# Shaping a minibinder for a PPOX class F420-dependent enzyme

The starting design is an 85-residue minibinder that rests its third and fourth helices against a PPOX class F420-dependent enzyme from Gammaproteobacteria.

Target sequence: MAVLSEEILYQLLDIMPVARLGLLDGVGLPEAMPIVFARVSDGLFSPIDGKPKSSAKLARIKLIENQPKGTLLLDHYHDNWEQLWWVKMDIEATVISMEHNLWDQAVSGLRAKYPQYHSVSLFKDNPTMIGVRWTRVRWWASNELKGIKRWIETRVV

Starting design: MESIKELEIKALKASIKYIIEKEKGNNEEAQKYLDEIKEYAEKLKAQGAEKAYEMAKFFIEAAEQGNAGQFLNIYKIRLKEAEEE

Predicted structure:
Amino acid sequence: MAVLSEEILYQLLDIMPVARLGLLDGVGLPEAMPIVFARVSDGLFSPIDGKPKSSAKLARIKLIENQPKGTLLLDHYHDNWEQLWWVKMDIEATVISMEHNLWDQAVSGLRAKYPQYHSVSLFKDNPTMIGVRWTRVRWWASNELKGIKRWIETRVV
Amino acid sequence: MESIKELEIKALKASIKYIIEKEKGNNEEAQKYLDEIKEYAEKLKAQGAEKAYEMAKFFIEAAEQGNAGQFLNIYKIRLKEAEEE
């Protein structure tokens, strides 16, 4: 089986619109949530949207502070099952603020990837993001690596 | 007078061409495309197309910082979407 190269992984991360983040809550139950995100170098950045002290924003921060290790899933479903693939990453999440040295690049990347952010505010209050780093990448594709490559090509052509 | 949509499509095309020429090492040709994007940005600003202007400005800044290369594929997707509308 061919190795999923860093180049292909970065291409996926740069164009995949939504990923699924998995974390453990305070009683050890899994929580799965959709995230938008942008890549800067070997890191991913996802905005935490919400009012200050909102229960949703605080709950997401508490998940990360409770257990920063988790999973990120990218996948593609199609009724033609030869087009199926997934990429699963072992990740560590951190809560980051505007003082992070990659903050401006992450905001720029999010605006490039999601043009909606030129009219919808990234943050309602106290700007906060999830920083994501990964240590291990696993993958599967029904048509092997060329299935992932074809998915990328179909999106960009 | 070009429409806002026509200017947006031109800016996307020039942005993609800038990235391609920069990757080839063709710095003079890439600079010509960056200059075109700057011209389109000023026309967009003059027409009050603030969102389109801000997108063009973002790319100009990314290109000048050497950070534009990773945006090739997402800009191709945006161009395809703009041309299908």
């Amino acid at each position: 089986m061919a190795v999923l190269s860093e180049e292909i992984l970065y291409q996926l991360l740069d164009i995949m619109p939504v990923a699924r983040l998995g974390l453990l809550d305070g009683v050890g139950l899994p929580e799965a949530m959709p995230i938008v995100f942008a890549r800067v170098s070997d890191g991913l950045f996802s905005p935490i949207d919400g009012k200050p002290k909102s229960s949703a924003k605080l709950a997401r921060i508490k998940l990360i502070e409770n257990q920063p290790k988790g999973t990120l899933l990218l996948d593609h479903y199609h009724d033609n099952w030869e087009q199926l693939w997934w990429v699963k990453m072992d990740i560590e999440a951190t809560v980051i603020s505007m003082e992070h040295n990659l903050w401006d690049q992450a905001v720029s990347g999010l605006r490039a990837k999601y043009p909606q952010y030129h009219s919808v505010s990234l943050f309602k209050d106290n700007p906060t993001m999830i920083g994501v780093r990964w240590t291990r990448v696993r993958w599967w594709a029904s048509n092997e690596l060329k299935g992932i490559k074809r998915w990328i090509e179909t999106r960009v052509v | 007078m070009e429409s806002i949509k026509e200017l947006e499509i031109k800016a996307l095309k020039a942005s993609i061409k800038y990235i391609i020429e920069k990757e080839k090492g063709n710095n003079e040709e890439a600079q010509k495309y960056l200059d075109e994007i700057k011209e389109y940005a000023e026309k967009l600003k003059a027409q009050g197309a603030e969102k389109a202007y801000e997108m063009a400005k973002f790319f100009i800044e990314a290109a000048e910082q050497g950070n534009a290369g990773q945006f090739l594929n997402i800009y191709k997707i945006r161009l395809k979407e703009a041309e299908e509308e």

Binder helix 3 lies near the target's Ser108, Ala112 and His118. Helix 4 runs from the target's Arg39, past Lys113 and Ile15, to its tail at Val157. Nothing here is measured in a lab: structures and outcomes alike are computed. Each trial alters the running best, initially the starting design, and is compared with it.

## Helix 4 and the target's tail

Q: Any binding benefit from E54R with K80H?

A: No predicted benefit, no harm. Binder Lys80 hydrogen-bonds to the backbone of target Thr154 and Val157; histidine keeps the first bond and lies along the tail. On helix 3, Arg54 only grazes target His118, as glutamate does. The starting design stays.

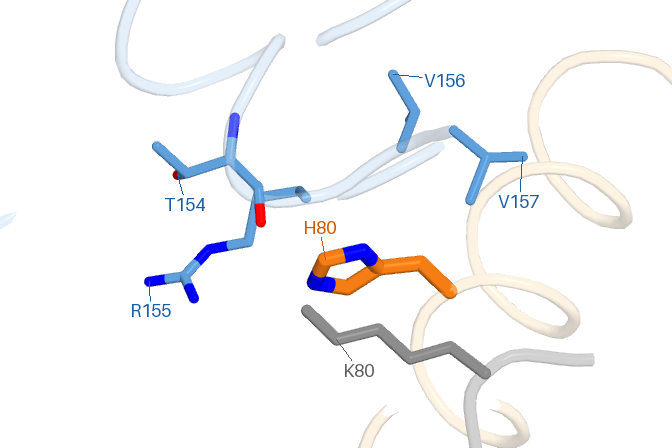
K80H beside target Thr154 to Val157, with the old side chain gray, the new one orange and target residues blue. Dashes in these pictures mark polar contacts in a single prediction; the text counts only contacts that most of the models share.

Q: Is K51E with K80M likely to strengthen binding?

A: No, it probably weakens it, and the model cannot place this variant reliably. Methionine lacks the side-chain donor with which binder Lys80 bonds to the target's tail. That may matter, though the charge reversal near target His118 could contribute too.

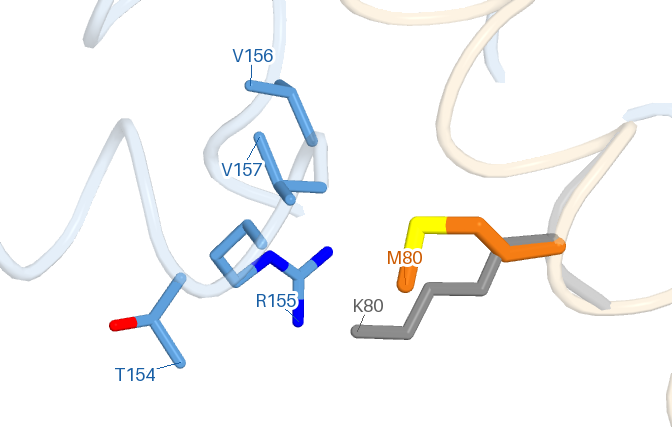
K80M, laid onto the earlier pose, near target Thr154 to Val157.

Q: Is binding stronger or weaker with R78M and K80R?

A: Weaker, by prediction, with no dependable pose. Binder Arg78 hydrogen-bonds to the backbone of target Lys113 and leans on Pro115. Methionine's side chain cannot make that bond, a plausible cost, but K80R is not cleared.

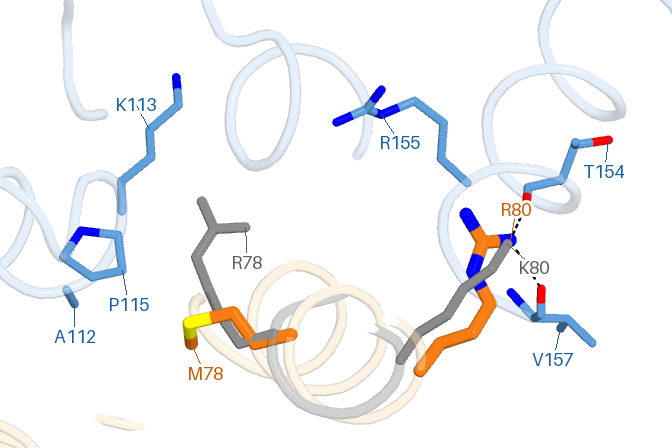
R78M and K80R with target Lys113, Pro115, Thr154 and Val157.

## The middle of helix 4

Q: Do F71Y and I74V bring any binding benefit?

A: Neither benefit nor harm is predicted. Binder Tyr71 keeps phenylalanine's contact with target Ala112 but leaves Gly109, and the shorter Val74 merely brushes Lys113. Binder Gln70 gains a hydrogen bond to target Asp14, perhaps compensating. Neither change is kept.

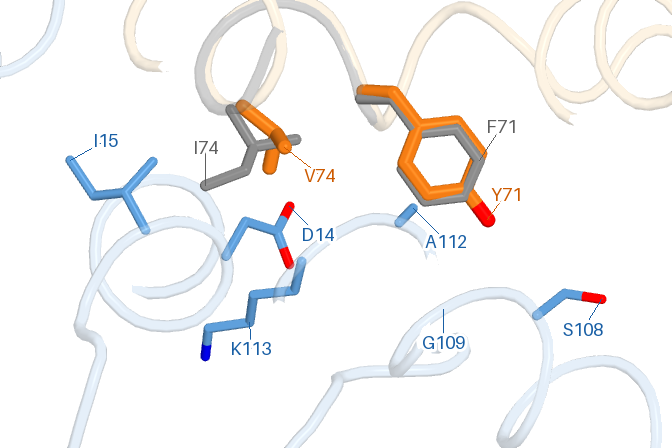
F71Y and I74V near target Asp14, Ile15, Ala112 and Lys113.

Q: Are F71M and I74Y likely to strengthen binding?

A: No, they probably weaken it greatly, and the docking becomes uncertain. The binder loses its ring against target Gly109 and Ala112, while tyrosine may be too bulky for isoleucine's place against Lys113.

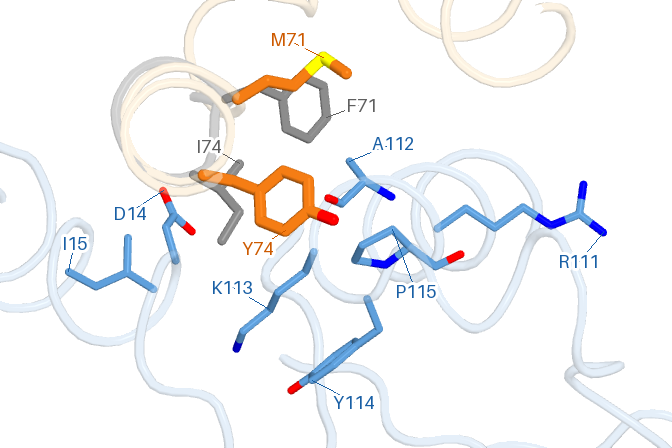
I74Y and F71M, laid onto the earlier pose, near target Asp14, Ala112 and Lys113.

Q: Which word fits binding with I74Q and R78Y, stronger or weaker?

A: Much weaker, the model predicts, and it finds no convincing placement. Both binder positions meet target Lys113, so losing isoleucine's nonpolar surface and arginine's charged donor together may undo this patch.

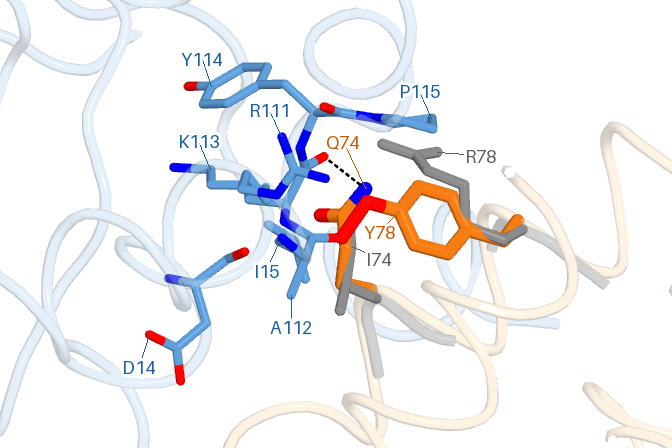
I74Q and R78Y around target Ala112, Lys113 and Pro115.

Q: Is there any binding benefit in M55Q with N73V?

A: None. The pair is a large predicted liability. Binder Met55 touches target His118 and Asn73 touches Val156. Glutamine is more polar than methionine and valine suits helices poorly, but without a trustworthy pose the cause stays open.

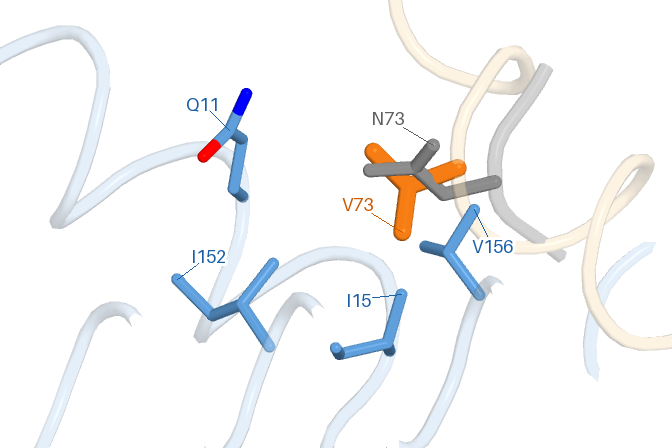
N73V near target Gln11, Ile15, Ile152 and Val156.

## The shared face of helices 3 and 4

Q: Is E54F with Q70L likely to strengthen binding?

A: Yes, likely, and by a lot. Binder Phe54 settles against target His118, which glutamate hardly reaches. Leu70 gives up glutamine's hydrogen bond to the target's Arg39 backbone and nestles against Val40, Gln105 and Gly109. Burying more nonpolar surface plausibly explains the gain, though neither change can take sole credit. Both enter the running best.

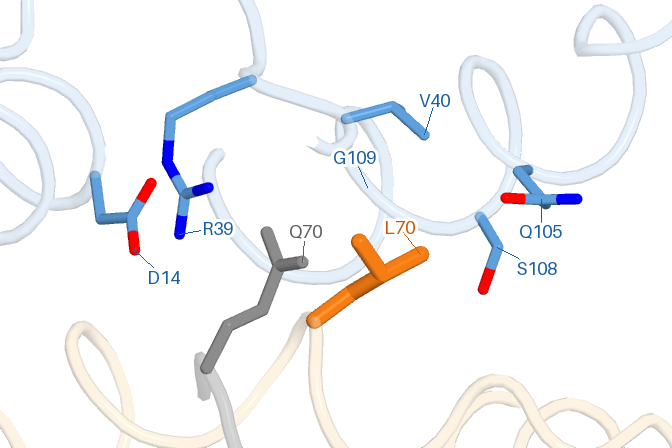
Q70L among target Arg39, Val40, Gln105 and Gly109.

Q: Stronger or weaker binding for M55I with F71I?

A: Far weaker, as modelled. Binder position 55 still meets target Pro115, and 71 still meets Ala112, while binder Lys51 loses His118 and Ile74 loses Ala112. Branched isoleucines may fit less snugly, but these small shifts hardly explain so large a drop.

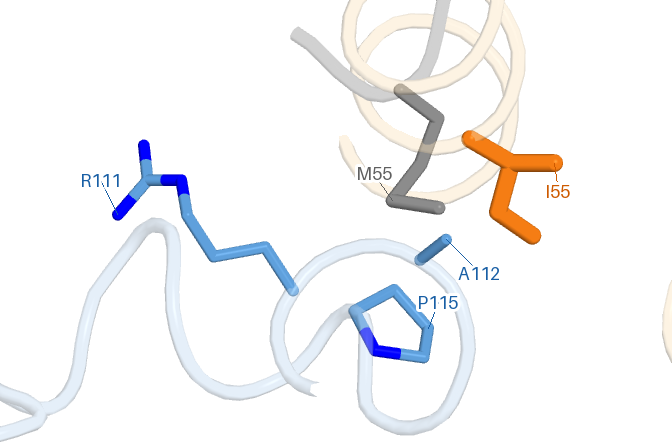
M55I beside target Arg111, Ala112 and Pro115.

Q: Any binding benefit from N67W and I77F?

A: Yes, a predicted benefit. Binder Trp67 covers target Asp104 as well as the Gln105 that asparagine touches. Phe77 keeps isoleucine's contacts with Ile15 and Arg155 but drops Glu153 and Thr154. Broad rings may cover these surfaces better, although their separate shares are unknown. Both changes are carried forward.

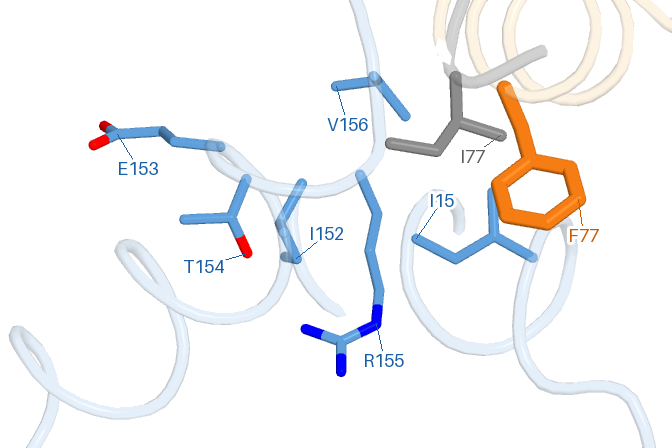
I77F between target Ile15 and the stretch from Ile152 to Val156.

Q: Is L70I with I74L likely to strengthen binding?

A: No, it probably weakens it. Binder position 70 keeps target Gln105, but 74 loses Asp14 while holding Ala112 and Lys113, and neighbouring contacts shift. Leucine and isoleucine have the same atoms, so shape is the likely issue.

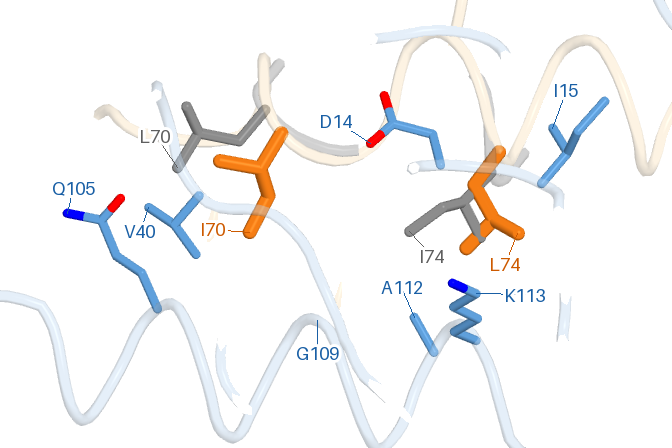
L70I and I74L with target Asp14, Gln105, Ala112 and Lys113.

Q: Do F58Y and F71Y make binding stronger or weaker?

A: Neither; the prediction is about equal. Binder Tyr58 rests on target Arg111 as phenylalanine does. Tyr71 hydrogen-bonds to Ser108 and shifts its packing toward Ala112. The new bonds may only repay the cost of stripping water from a hydroxyl. The running best keeps both phenylalanines.

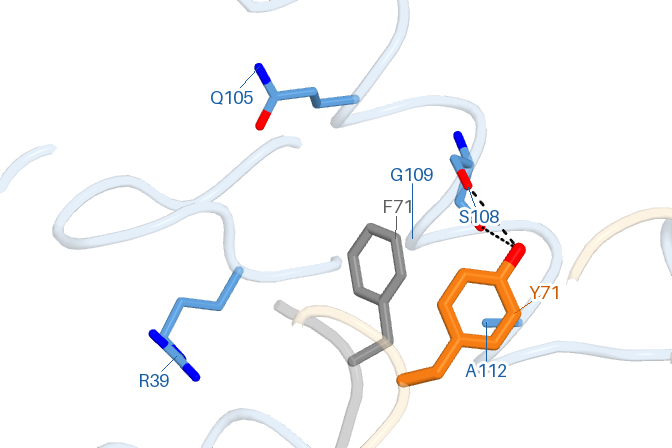
F71Y beside target Ser108, Gly109 and Ala112.

Q: Does binding benefit from F71L with L79M?

A: No, the pair is a severe predicted liability. Binder Leu71 only skims target Ser108 and Gly109, where phenylalanine sits firmly, while Met79 keeps leucine's contact with Val157. The missing ring is the likelier cause: glycine leaves an exposed stretch of helix that a flat side chain can cover.

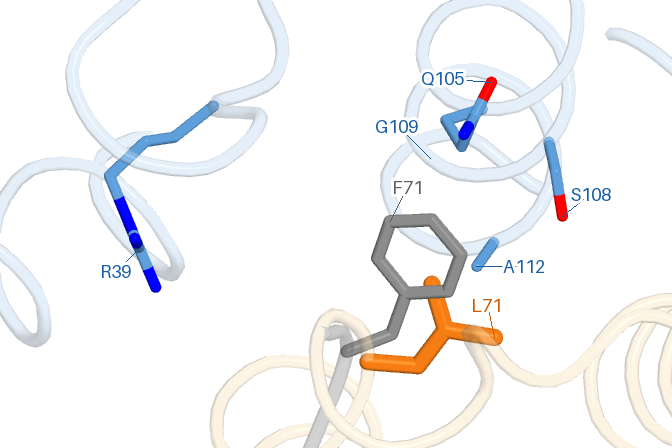
F71L facing target Ser108, Gly109 and Ala112.

Q: Are L70P and K76A likely to strengthen binding?

A: No, they probably weaken it sharply, leaving the binder's position unresolved. Proline may distort helix 4 where Leu70 meets target Gln105, and alanine removes most of the side chain lying on target Val156 and Val157.

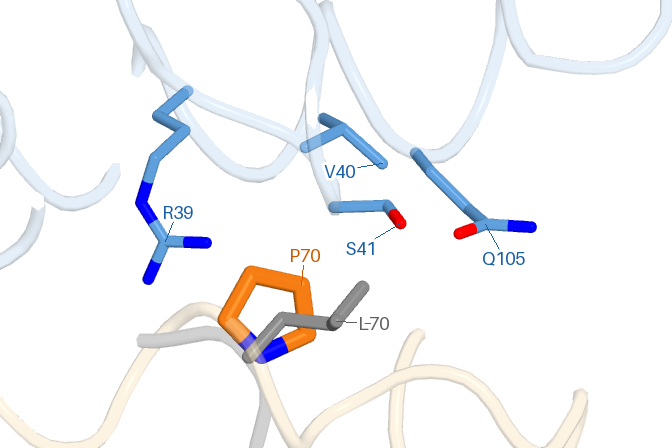
L70P near target Arg39, Val40, Ser41 and Gln105.

## Around target Pro115 and His118

Q: Stronger or weaker binding with F54Q and R78Y?

A: Much weaker, by prediction. Binder Gln54 still touches target His118. Tyr78 keeps arginine's contacts with Lys113 and Pro115 and adds a hydrogen bond to the Ala112 backbone. The contacts alone do not explain the loss; the ring at 54 or the charge at 78 may matter.

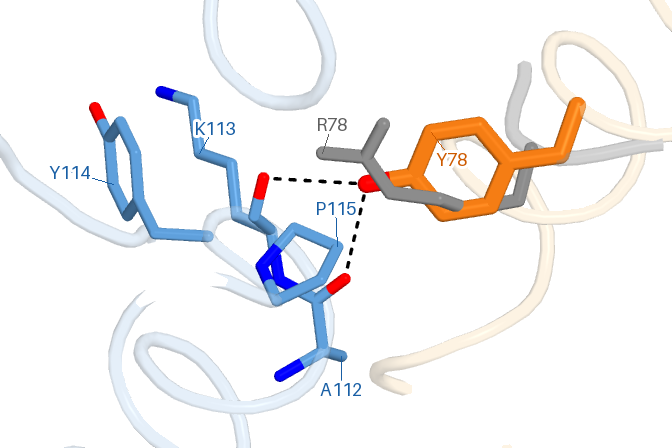
R78Y against target Ala112, Lys113, Tyr114 and Pro115.

Q: Any binding benefit from M55W with F77W?

A: None. It is a major predicted liability, and no reliable complex emerges. Binder Met55 fits against target Ala112 and Pro115, and Phe77 against Ile15 and Arg155. Tryptophan may overfill either site.

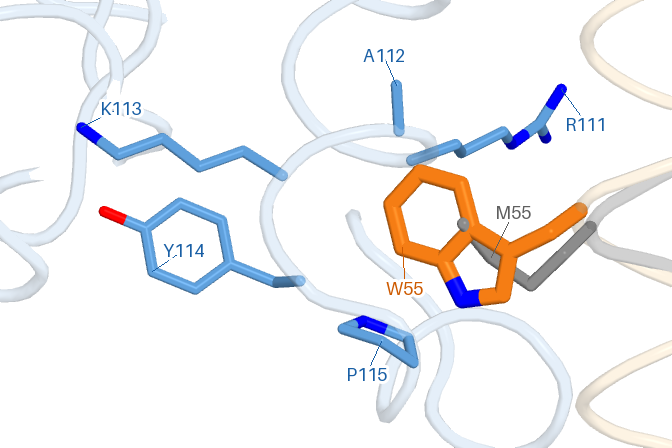
M55W, laid onto the earlier pose, near target Arg111 to Pro115.

Q: Is E50D with K51G likely to strengthen binding?

A: No, it is probably neutral. Both shortened binder residues draw back from target His118, and position 51 also leaves Pro115, suggesting that these edge contacts contribute little. Neither change is kept.

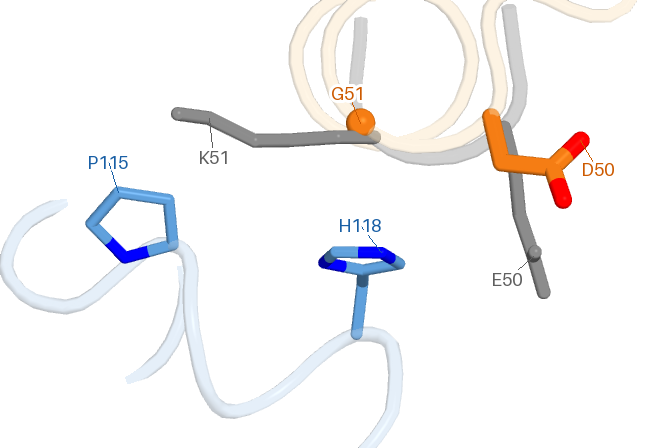
E50D and K51G near target Pro115 and His118.

## What this target wants

The best design overall carries E54F, N67W, Q70L and I77F. Its modelled interface is confident, and its predicted binding is far better than at the start.

Final design: MESIKELEIKALKASIKYIIEKEKGNNEEAQKYLDEIKEYAEKLKAQGAEKAYFMAKFFIEAAEQGWAGLFLNIYKFRLKEAEEE

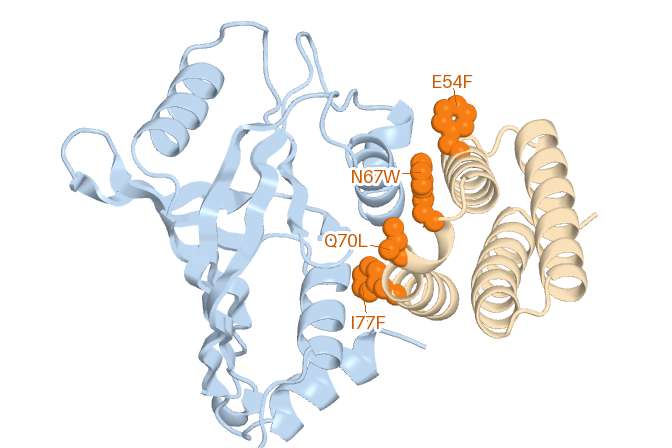
The final complex, with the target pale blue, the binder pale orange and the side chains that differ from the start as orange spheres.

Because every change comes in a pair, preferences at single positions are inferences. The predictions favor a broad nonpolar binder face: Phe54 on target His118, Trp67 on Asp104 and Gln105, Leu70 on Gln105, and Phe77 on Ile15 and Arg155. Binder position 71 appears to need an aromatic ring, phenylalanine or tyrosine, over target Ser108 to Ala112.

Around that face, they favor keeping the binder's flexible Met55 against target Ala112 and Pro115, compact Ile74 against Lys113, and Arg78 bonded to the Lys113 backbone. Along the target's tail, they favor binder Lys76 and either lysine or histidine at 80. Binder positions 50 and 51 tolerate shorter side chains.

The predictions argue against non-aromatic residues at 71, proline at 70, tryptophan at both 55 and 77, and replacing Met55 or Arg78. Added hydrogen bonds bring no predicted gain in these trials, while well-fitted nonpolar surface accompanies both improvements.